# Antibody contacts with a cyanobacterial PPM-type phosphatase domain-containing protein

The target was a PPM-type phosphatase domain-containing protein from unclassified Cyanobacteriota, possibly a single domain of it.

Target sequence: MTLAFIYDLDGDRVRQTEASFAQSVDSAVILETINEMLNGNLTEGIEQALTKIQQRDADRYSFALGDLEGVIERNESDRIYIGIWEEDLH

Starting antibody Fv, numbered sequentially along each chain: VH: EVQLVESGGGLVQPGGSLRLSCAASGFTFSDSRIHWVRQAPGKGLEWVASIIIRRGSTSYADSVKGRFTISADTSKNTAYLQMNSLRAEDTAVYYCARNGPDGPSFLERHAFAYWGQGTLVTVSS VL: DIQMTQSPSSLSASVGDRVTITCRASQSIVSIGFAWYQQKPGKAPKLLIYSARYLQSGVPSRFSGSRSGTDFTLTISSLQPEDFATYYCQQDSDDLIYTFGQGTKVELK

Folding the sequences together gives this model.
Amino acid sequence: MTLAFIYDLDGDRVRQTEASFAQSVDSAVILETINEMLNGNLTEGIEQALTKIQQRDADRYSFALGDLEGVIERNESDRIYIGIWEEDLH
Amino acid sequence: EVQLVESGGGLVQPGGSLRLSCAASGFTFSDSRIHWVRQAPGKGLEWVASIIIRRGSTSYADSVKGRFTISADTSKNTAYLQMNSLRAEDTAVYYCARNGPDGPSFLERHAFAYWGQGTLVTVSS
Amino acid sequence: DIQMTQSPSSLSASVGDRVTITCRASQSIVSIGFAWYQQKPGKAPKLLIYSARYLQSGVPSRFSGSRSGTDFTLTISSLQPEDFATYYCQQDSDDLIYTFGQGTKVELK
Repeated sequence: MTLAFIYDLDGDRVRQTEASFAQSVDSAVILETINEMLNGNLTEGIEQALTKIQQRDADRYSFALGDLEGVIERNESDRIYIGIWEEDLH
Repeated sequence: EVQLVESGGGLVQPGGSLRLSCAASGFTFSDSRIHWVRQAPGKGLEWVASIIIRRGSTSYADSVKGRFTISADTSKNTAYLQMNSLRAEDTAVYYCARNGPDGPSFLERHAFAYWGQGTLVTVSS
Repeated sequence: DIQMTQSPSSLSASVGDRVTITCRASQSIVSIGFAWYQQKPGKAPKLLIYSARYLQSGVPSRFSGSRSGTDFTLTISSLQPEDFATYYCQQDSDDLIYTFGQGTKVELK
């Protein structure tokens, strides 16, 4: 598991978070991390998308949630990547 | 240094076939997504086909489905576009492009950061 | 299918002008799949902006990208002679489908 934070130049606010997991990581661990990245706002749609991606039935799921946007995707190195960031322009 | 070099363009009659090649170097080919984008003379860019090489997943624009096939040969670090049943409207410069997996940010991976020089396909009698 | 409509189709401007190009998506999309490209005559396209607002390496800081709802905007804060070109927006989808806008030609007066 890899977790990183990218801050806005303002320094006071986390504008972007990301995590990367090996395929073998339990879905419960991944969902807990996504829920923390979403400030407790994990949705059923995101849970279902992770299942499809872990099962190799989909490669990517993009979503918007309040002021946040995010993606869950299987990257080229066969890891499950999650990125979540503040939506531009608001 | 990432390089993409297209080849195989030329003059072909309607109904004919042509195979384009995109020779790649300077990156891990099997970890790539490769795209074909075309541009008819005096016109804009049109996405044609894409492949996720590791998975073998492919996608096509509606205008070419059933006629064009994208593929890759990891032993040669080369992607291909097999074009069959060519029509005059397929006349264009064909570019090979790649997402940017080696960029400084994961967000760069979703854009076509690298492009070849293009190869001209002319379909006419 | 998502359609990307650019406006204007062309414009003429002077060196030093602020130039704004808009790309409207036919339905809601997320920023991560949105990019701007520059293409000069006889050349391959060049990536300018990825994920709606981030400058590609080597792109001058006079270029910027922004979004409001389904409207994405490319701004050149002070147009330079080398900026005459055609600009294209692009979006992707979760299903590996890509759509380019029709292009905006920027001509120097």

All structures and binding outcomes here were computed, and no affinity was measured.

## The light-chain loops on the target's strands

The first trial swapped light V30→H in CDR-L1, where valine packed against target S62 and E69. The variant scored far below the starting design, which remained the template. No reliable bound arrangement emerged, so a poor fit for the larger, polar ring could only be inferred.

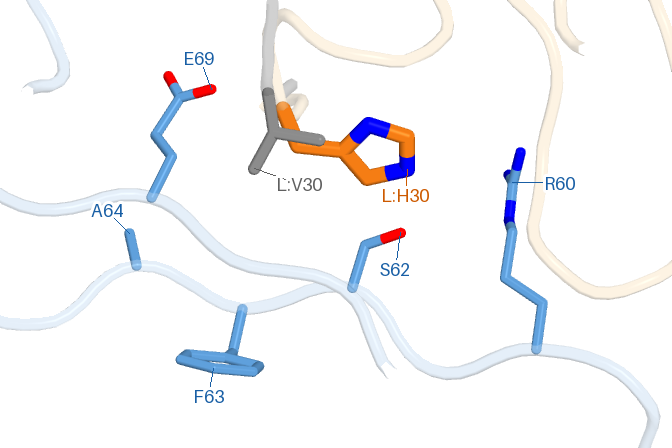
Light V30→H near target S62, A64 and E69, with the old side chain gray, the new one orange and target residues blue. Here and below, any dashes link polar atoms that lie close in one sampled model; a bond that most other predictions lack is treated as absent in the text.

Light D94→Q altered a CDR-L3 aspartate that lay against target R60, Y61 and S62, forming a salt bridge with R60 and hydrogen bonds with S62. The swap was expected to reduce affinity sharply. The complex could not be modelled with confidence; plausibly, the longer, neutral glutamine could not reproduce that network.

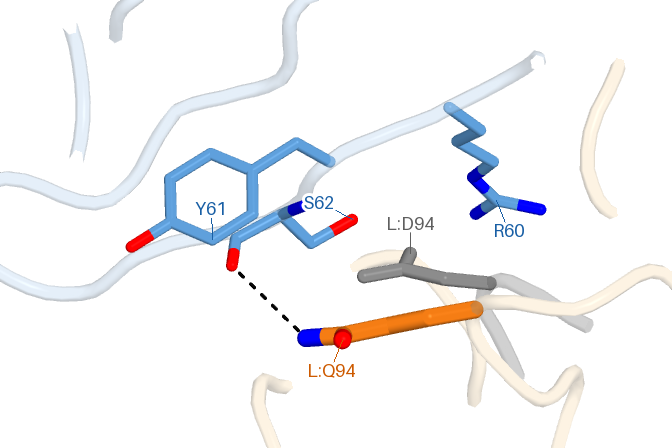
Light D94→Q beside target R60, Y61 and S62.

The next trial combined light I32→L, at a residue resting on target V71 and W85, with light D94→G. This was a far poorer predicted binder, again without a dependable pose. Losing the aspartate might have sufficed, but the leucine's effect could not be separated.

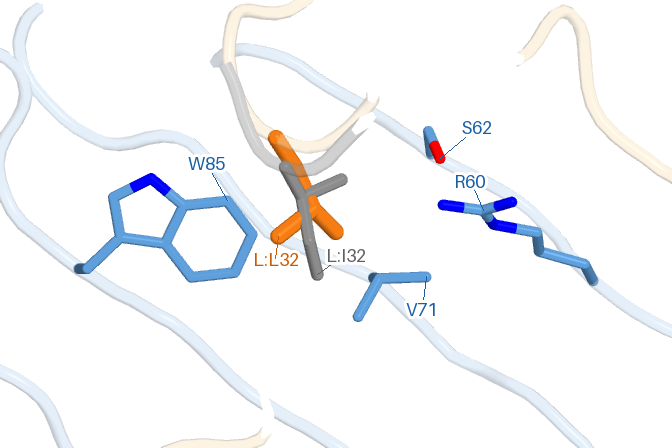
Light I32→L near target V71 and W85.

## Heavy CDR-H3 and the surrounding loops

Heavy H110→Y replaced a histidine that hydrogen-bonded to target R60 and E73 and packed against R60. The variant scored above the template and took its place. Tyrosine kept the R60 packing and the E73 bond, and its longer reach and hydroxyl donor may have suited the glutamate better.

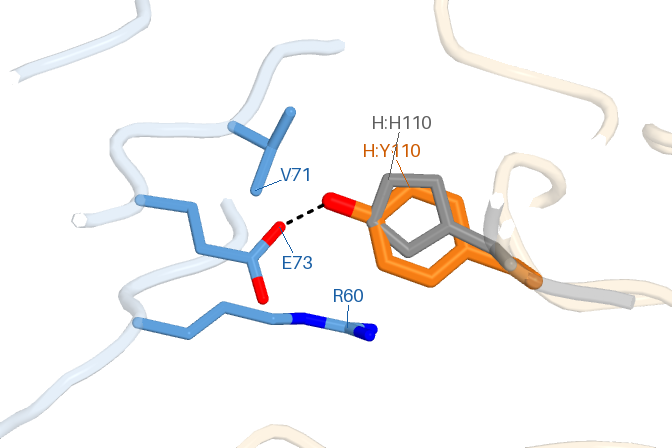
Heavy H110→Y with target R60, V71 and E73.

Heavy Y110→H then reversed that swap, together with light D95→N at a position lacking steady target contact. Predicted affinity fell steeply. Histidine resumed its earlier contacts, while the asparagine made none. Giving up tyrosine probably contributed, but the contacts did not explain so large a drop.

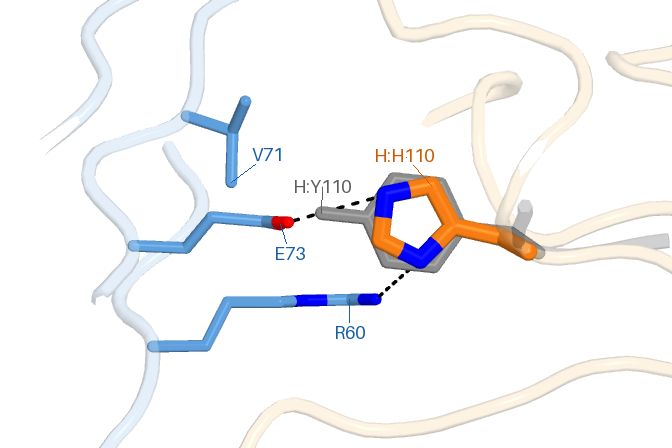
Heavy Y110→H with target R60, V71 and E73.

Light I29→L changed a CDR-L1 residue that did not steadily touch the target. It scored level with the template and was not retained. Leucine also stayed clear of the target, consistent with a conservative exchange outside the contact surface.

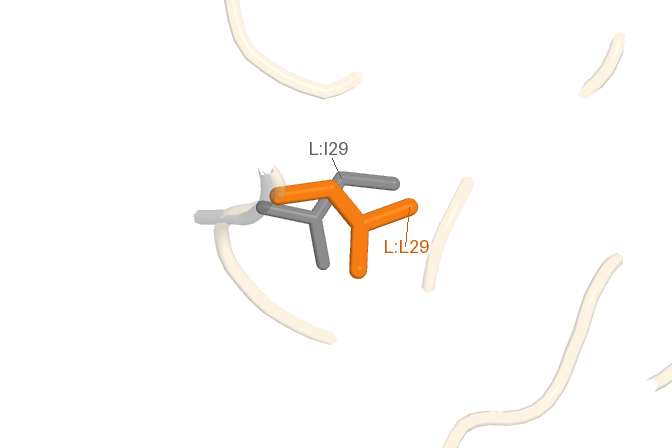
Light I29→L, with no target residue near enough to draw.

Heavy R33→N was paired with light R53→K. The heavy arginine formed salt bridges with target E73 and E76; the light one bridged to E87 and bonded to the E86 backbone, but lay near the like-charged R15. The pair was expected to reduce affinity. Lysine kept only the E87 bridge, and asparagine had no steady contact. Weaker pairing with the target's glutamates was a likely cause, though neither swap was tested alone.

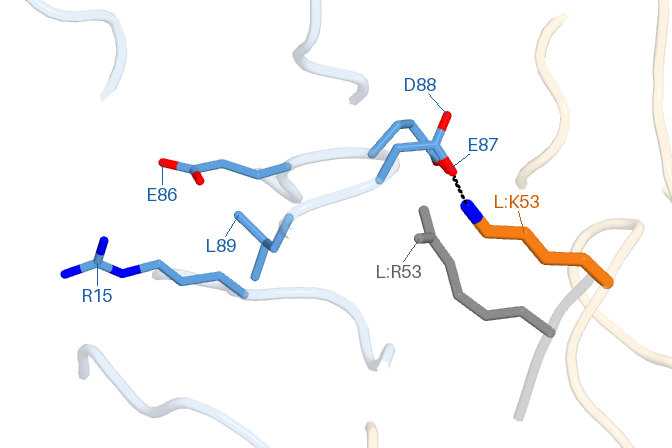
Light R53→K near target R15, E86 and E87.

## The light chain around target R60

Light D92→Q neutralized a CDR-L3 residue that formed a salt bridge with target R60. Predicted affinity was essentially unchanged, and the template stood. Glutamine hydrogen-bonded to R60 and packed against it, apparently compensating for the lost charge.

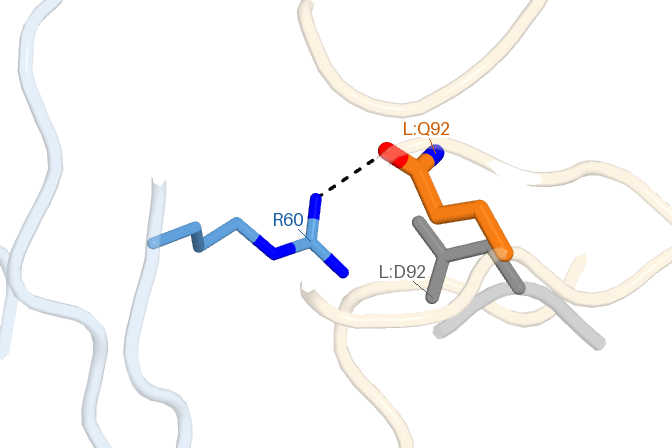
Light D92→Q beside target R60.

Light D95→N returned with light L96→G, both at positions without steady target contact. The variant scored about the same as the template and was set aside. Neither new residue engaged the target, and the result suggested that light N95 was tolerable, at least in this combination.

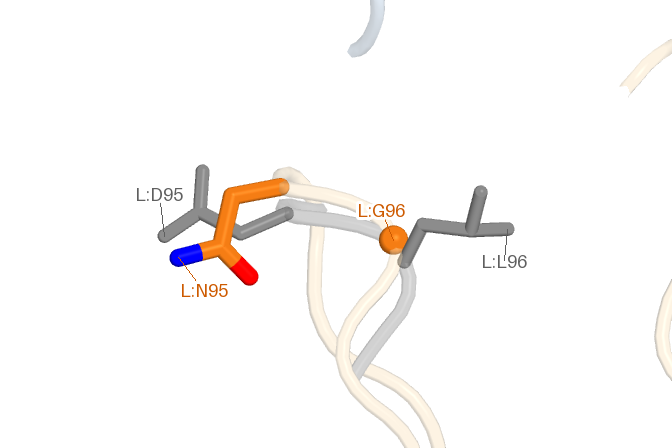
Light D95→N and L96→G, with no target residue within drawing range.

Light G33→L added a side chain to CDR-L1 where glycine had made no lasting contact. This was a better predicted binder and became the template. Leucine packed against target R60, probably supplying a nonpolar surface for the arginine's long side chain. Elsewhere, heavy R109 gained bonds to target E18 and Y81, while packing on target V71 was lost.

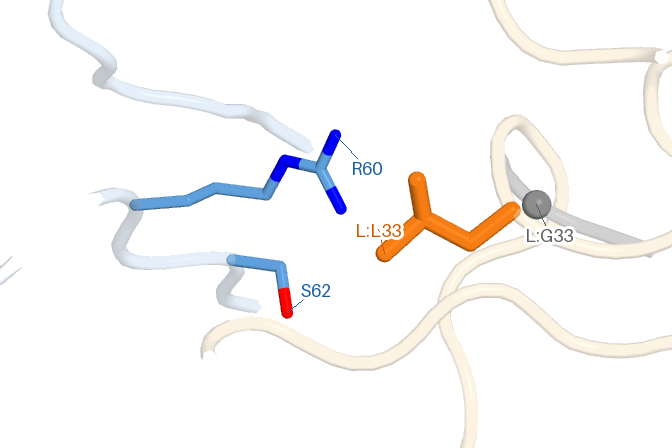
Light G33→L near target R60 and S62.

## The contacts at target W85, R60 and E69

Heavy L107→D placed a charge where a CDR-H3 leucine lay against target W85. The variant scored below the template. Aspartate made no steady contact, and heavy P104, S105 and F106 lost contacts with target Y7, Q16 and E18, respectively. A short carboxylate presumably made a poor partner for the indole ring and unsettled the loop.

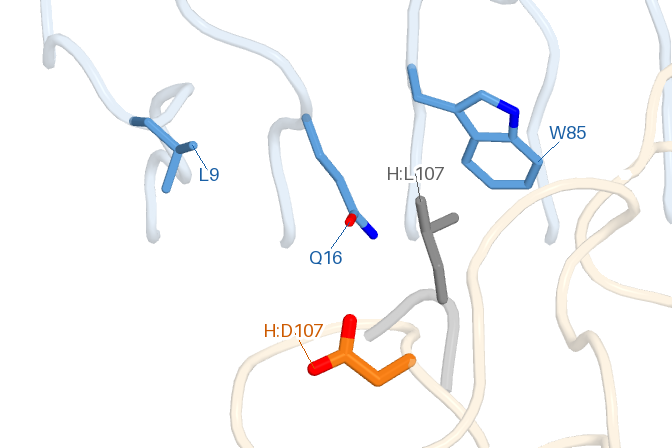
Heavy L107→D near target L9, Q16 and W85.

Light D92→G removed the side chain that bridged to target R60. The swap was expected to reduce affinity. Glycine had no steady contact and, unlike the earlier glutamine, offered nothing in place of the salt bridge.

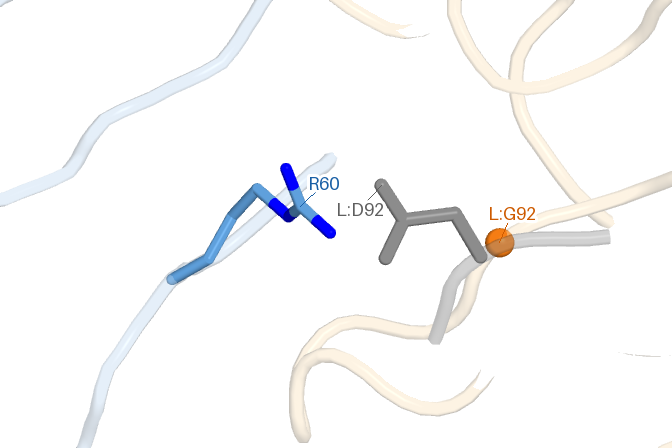
Light D92→G beside target R60.

Light S31→A deleted a hydroxyl from a residue that hydrogen-bonded to target E69, W85 and E87. Predicted binding hardly moved, and serine was kept. Alanine preserved the backbone bond to E69 and packed against E87, suggesting that the hydroxyl was dispensable.

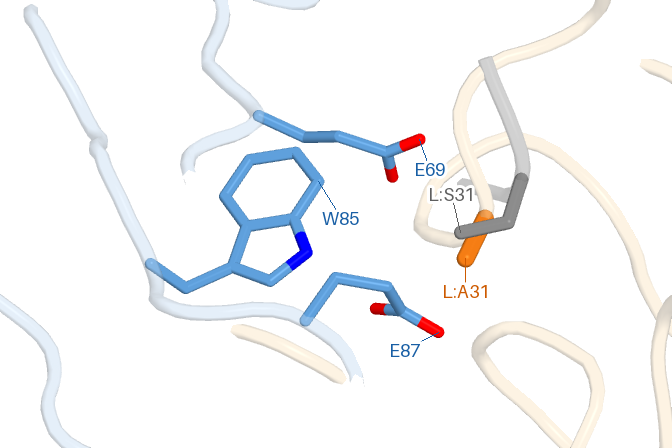
Light S31→A among target E69, W85 and E87.

With light D92→A, a methyl group replaced the side chain paired with target R60. The result was a poorer predicted binder. Alanine only grazed the arginine. Together, the substitutions here implied a need for a polar group able to reach R60, whether charged or not.

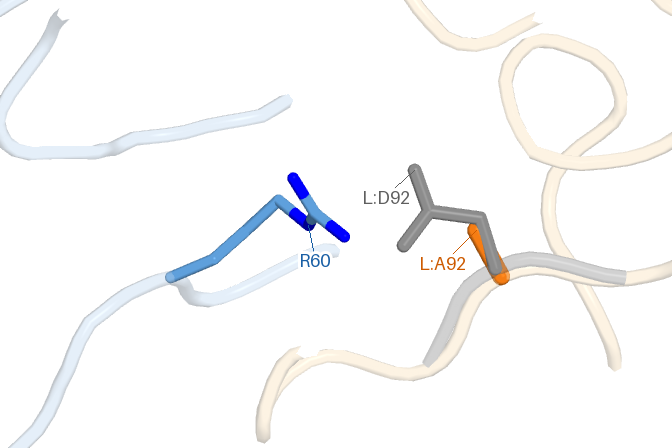
Light D92→A beside target R60.

Light S31→Y introduced an aromatic ring at the serine bonded to target E69, W85 and E87. It scored below the template. The backbone bond to E69 survived and a bond to the target's E86 backbone appeared, but the other hydrogen bonds vanished, as did several heavy CDR-H3 contacts. Since alanine had been tolerated, bulk was the likelier problem.

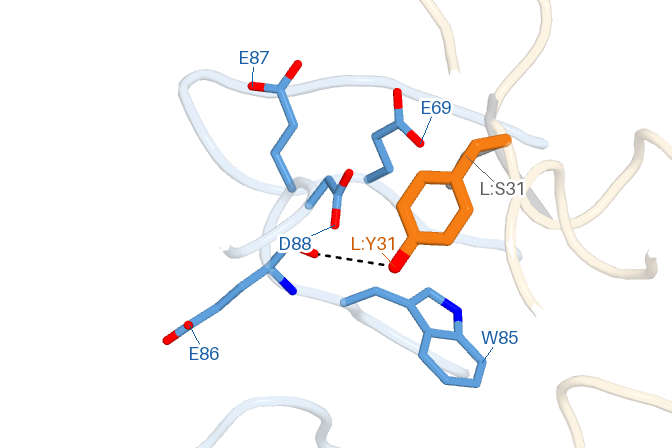
Light S31→Y near target E69, W85, E86 and E87.

Light V30→Y enlarged a valine that, in this template, nestled against target S62, F63, E69 and W85. A large loss of affinity was predicted. Tyrosine reached target A64 but left W85, while light S31 lost a bond to E69 and light L33 lost its R60 packing. As with histidine, the ring was probably too large for the site.

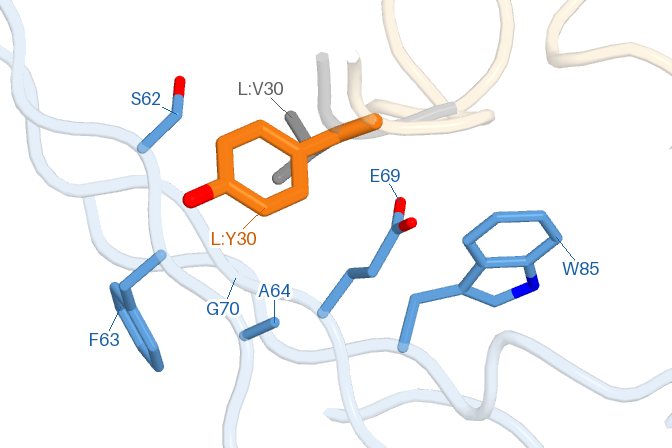
Light V30→Y among target S62, F63, A64, E69 and W85.

## Heavy CDR-H1 and light CDR-L3

Heavy S30→D, at a position without steady target contact, was combined with light L96→Y, whose leucine now touched target D59. The pair was expected to enhance affinity and became the template. Tyrosine packed against target D59 and R60 and hydrogen-bonded to E73, while the aspartate stayed out of contact. Heavy R109 and light D94 regained salt bridges to target E76 and R60, respectively, although heavy Y110 stopped packing on R60. The new contacts pointed to light Y96, but neither swap was isolated.

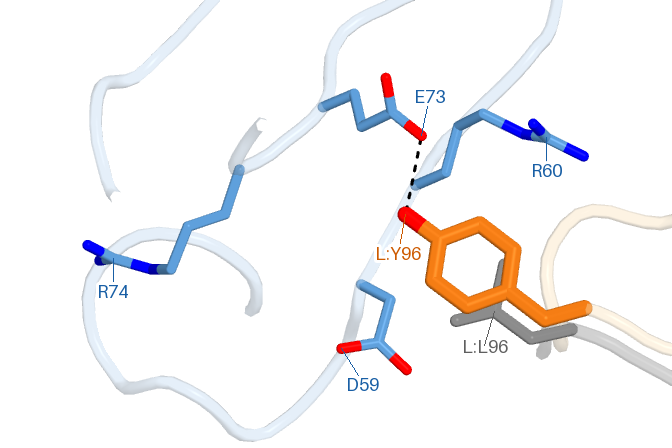
Light L96→Y near target D59, R60, E73 and R74.

## The resulting interface

The best design carried heavy S30→D and H110→Y with light G33→L and L96→Y. It was a far better predicted binder than the start, with a confidently modelled interface.

Its sequence was: VH: EVQLVESGGGLVQPGGSLRLSCAASGFTFDDSRIHWVRQAPGKGLEWVASIIIRRGSTSYADSVKGRFTISADTSKNTAYLQMNSLRAEDTAVYYCARNGPDGPSFLERYAFAYWGQGTLVTVSS VL: DIQMTQSPSSLSASVGDRVTITCRASQSIVSILFAWYQQKPGKAPKLLIYSARYLQSGVPSRFSGSRSGTDFTLTISSLQPEDFATYYCQQDSDDYIYTFGQGTKVELK

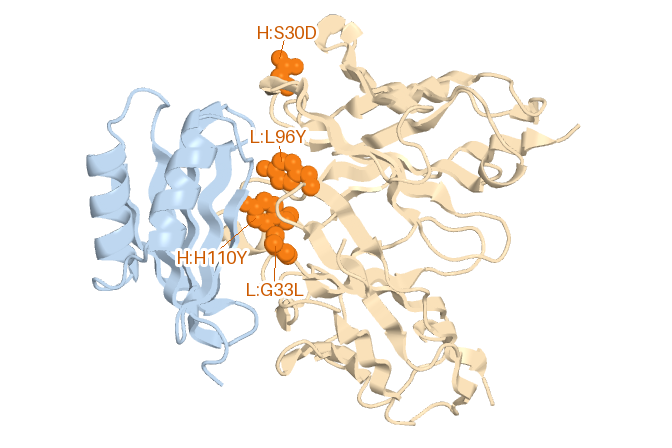
The whole final complex, with the target pale blue, the binder pale orange and side chains that differ from the start shown as orange spheres.

The predictions favored surrounding target R60 with both polar and packing partners: aspartate at light 94, aspartate or glutamine at light 92, and leucine at light 33. Target E73 was best served by tyrosine at heavy 110 and possibly at light 96. Around target W85 and E69, the models preferred nonpolar heavy L107, compact light V30, and serine or alanine at light 31. Heavy F106 also covered W85 but was never varied. Basic residues, including heavy R33 and light R53, complemented the target's glutamates, though their separate contributions remained unresolved.

The changes to avoid, on these predictions, were rings at light 30 or 31, an acid at heavy 107, truncation of light 92, and loss of the aspartate at light 94.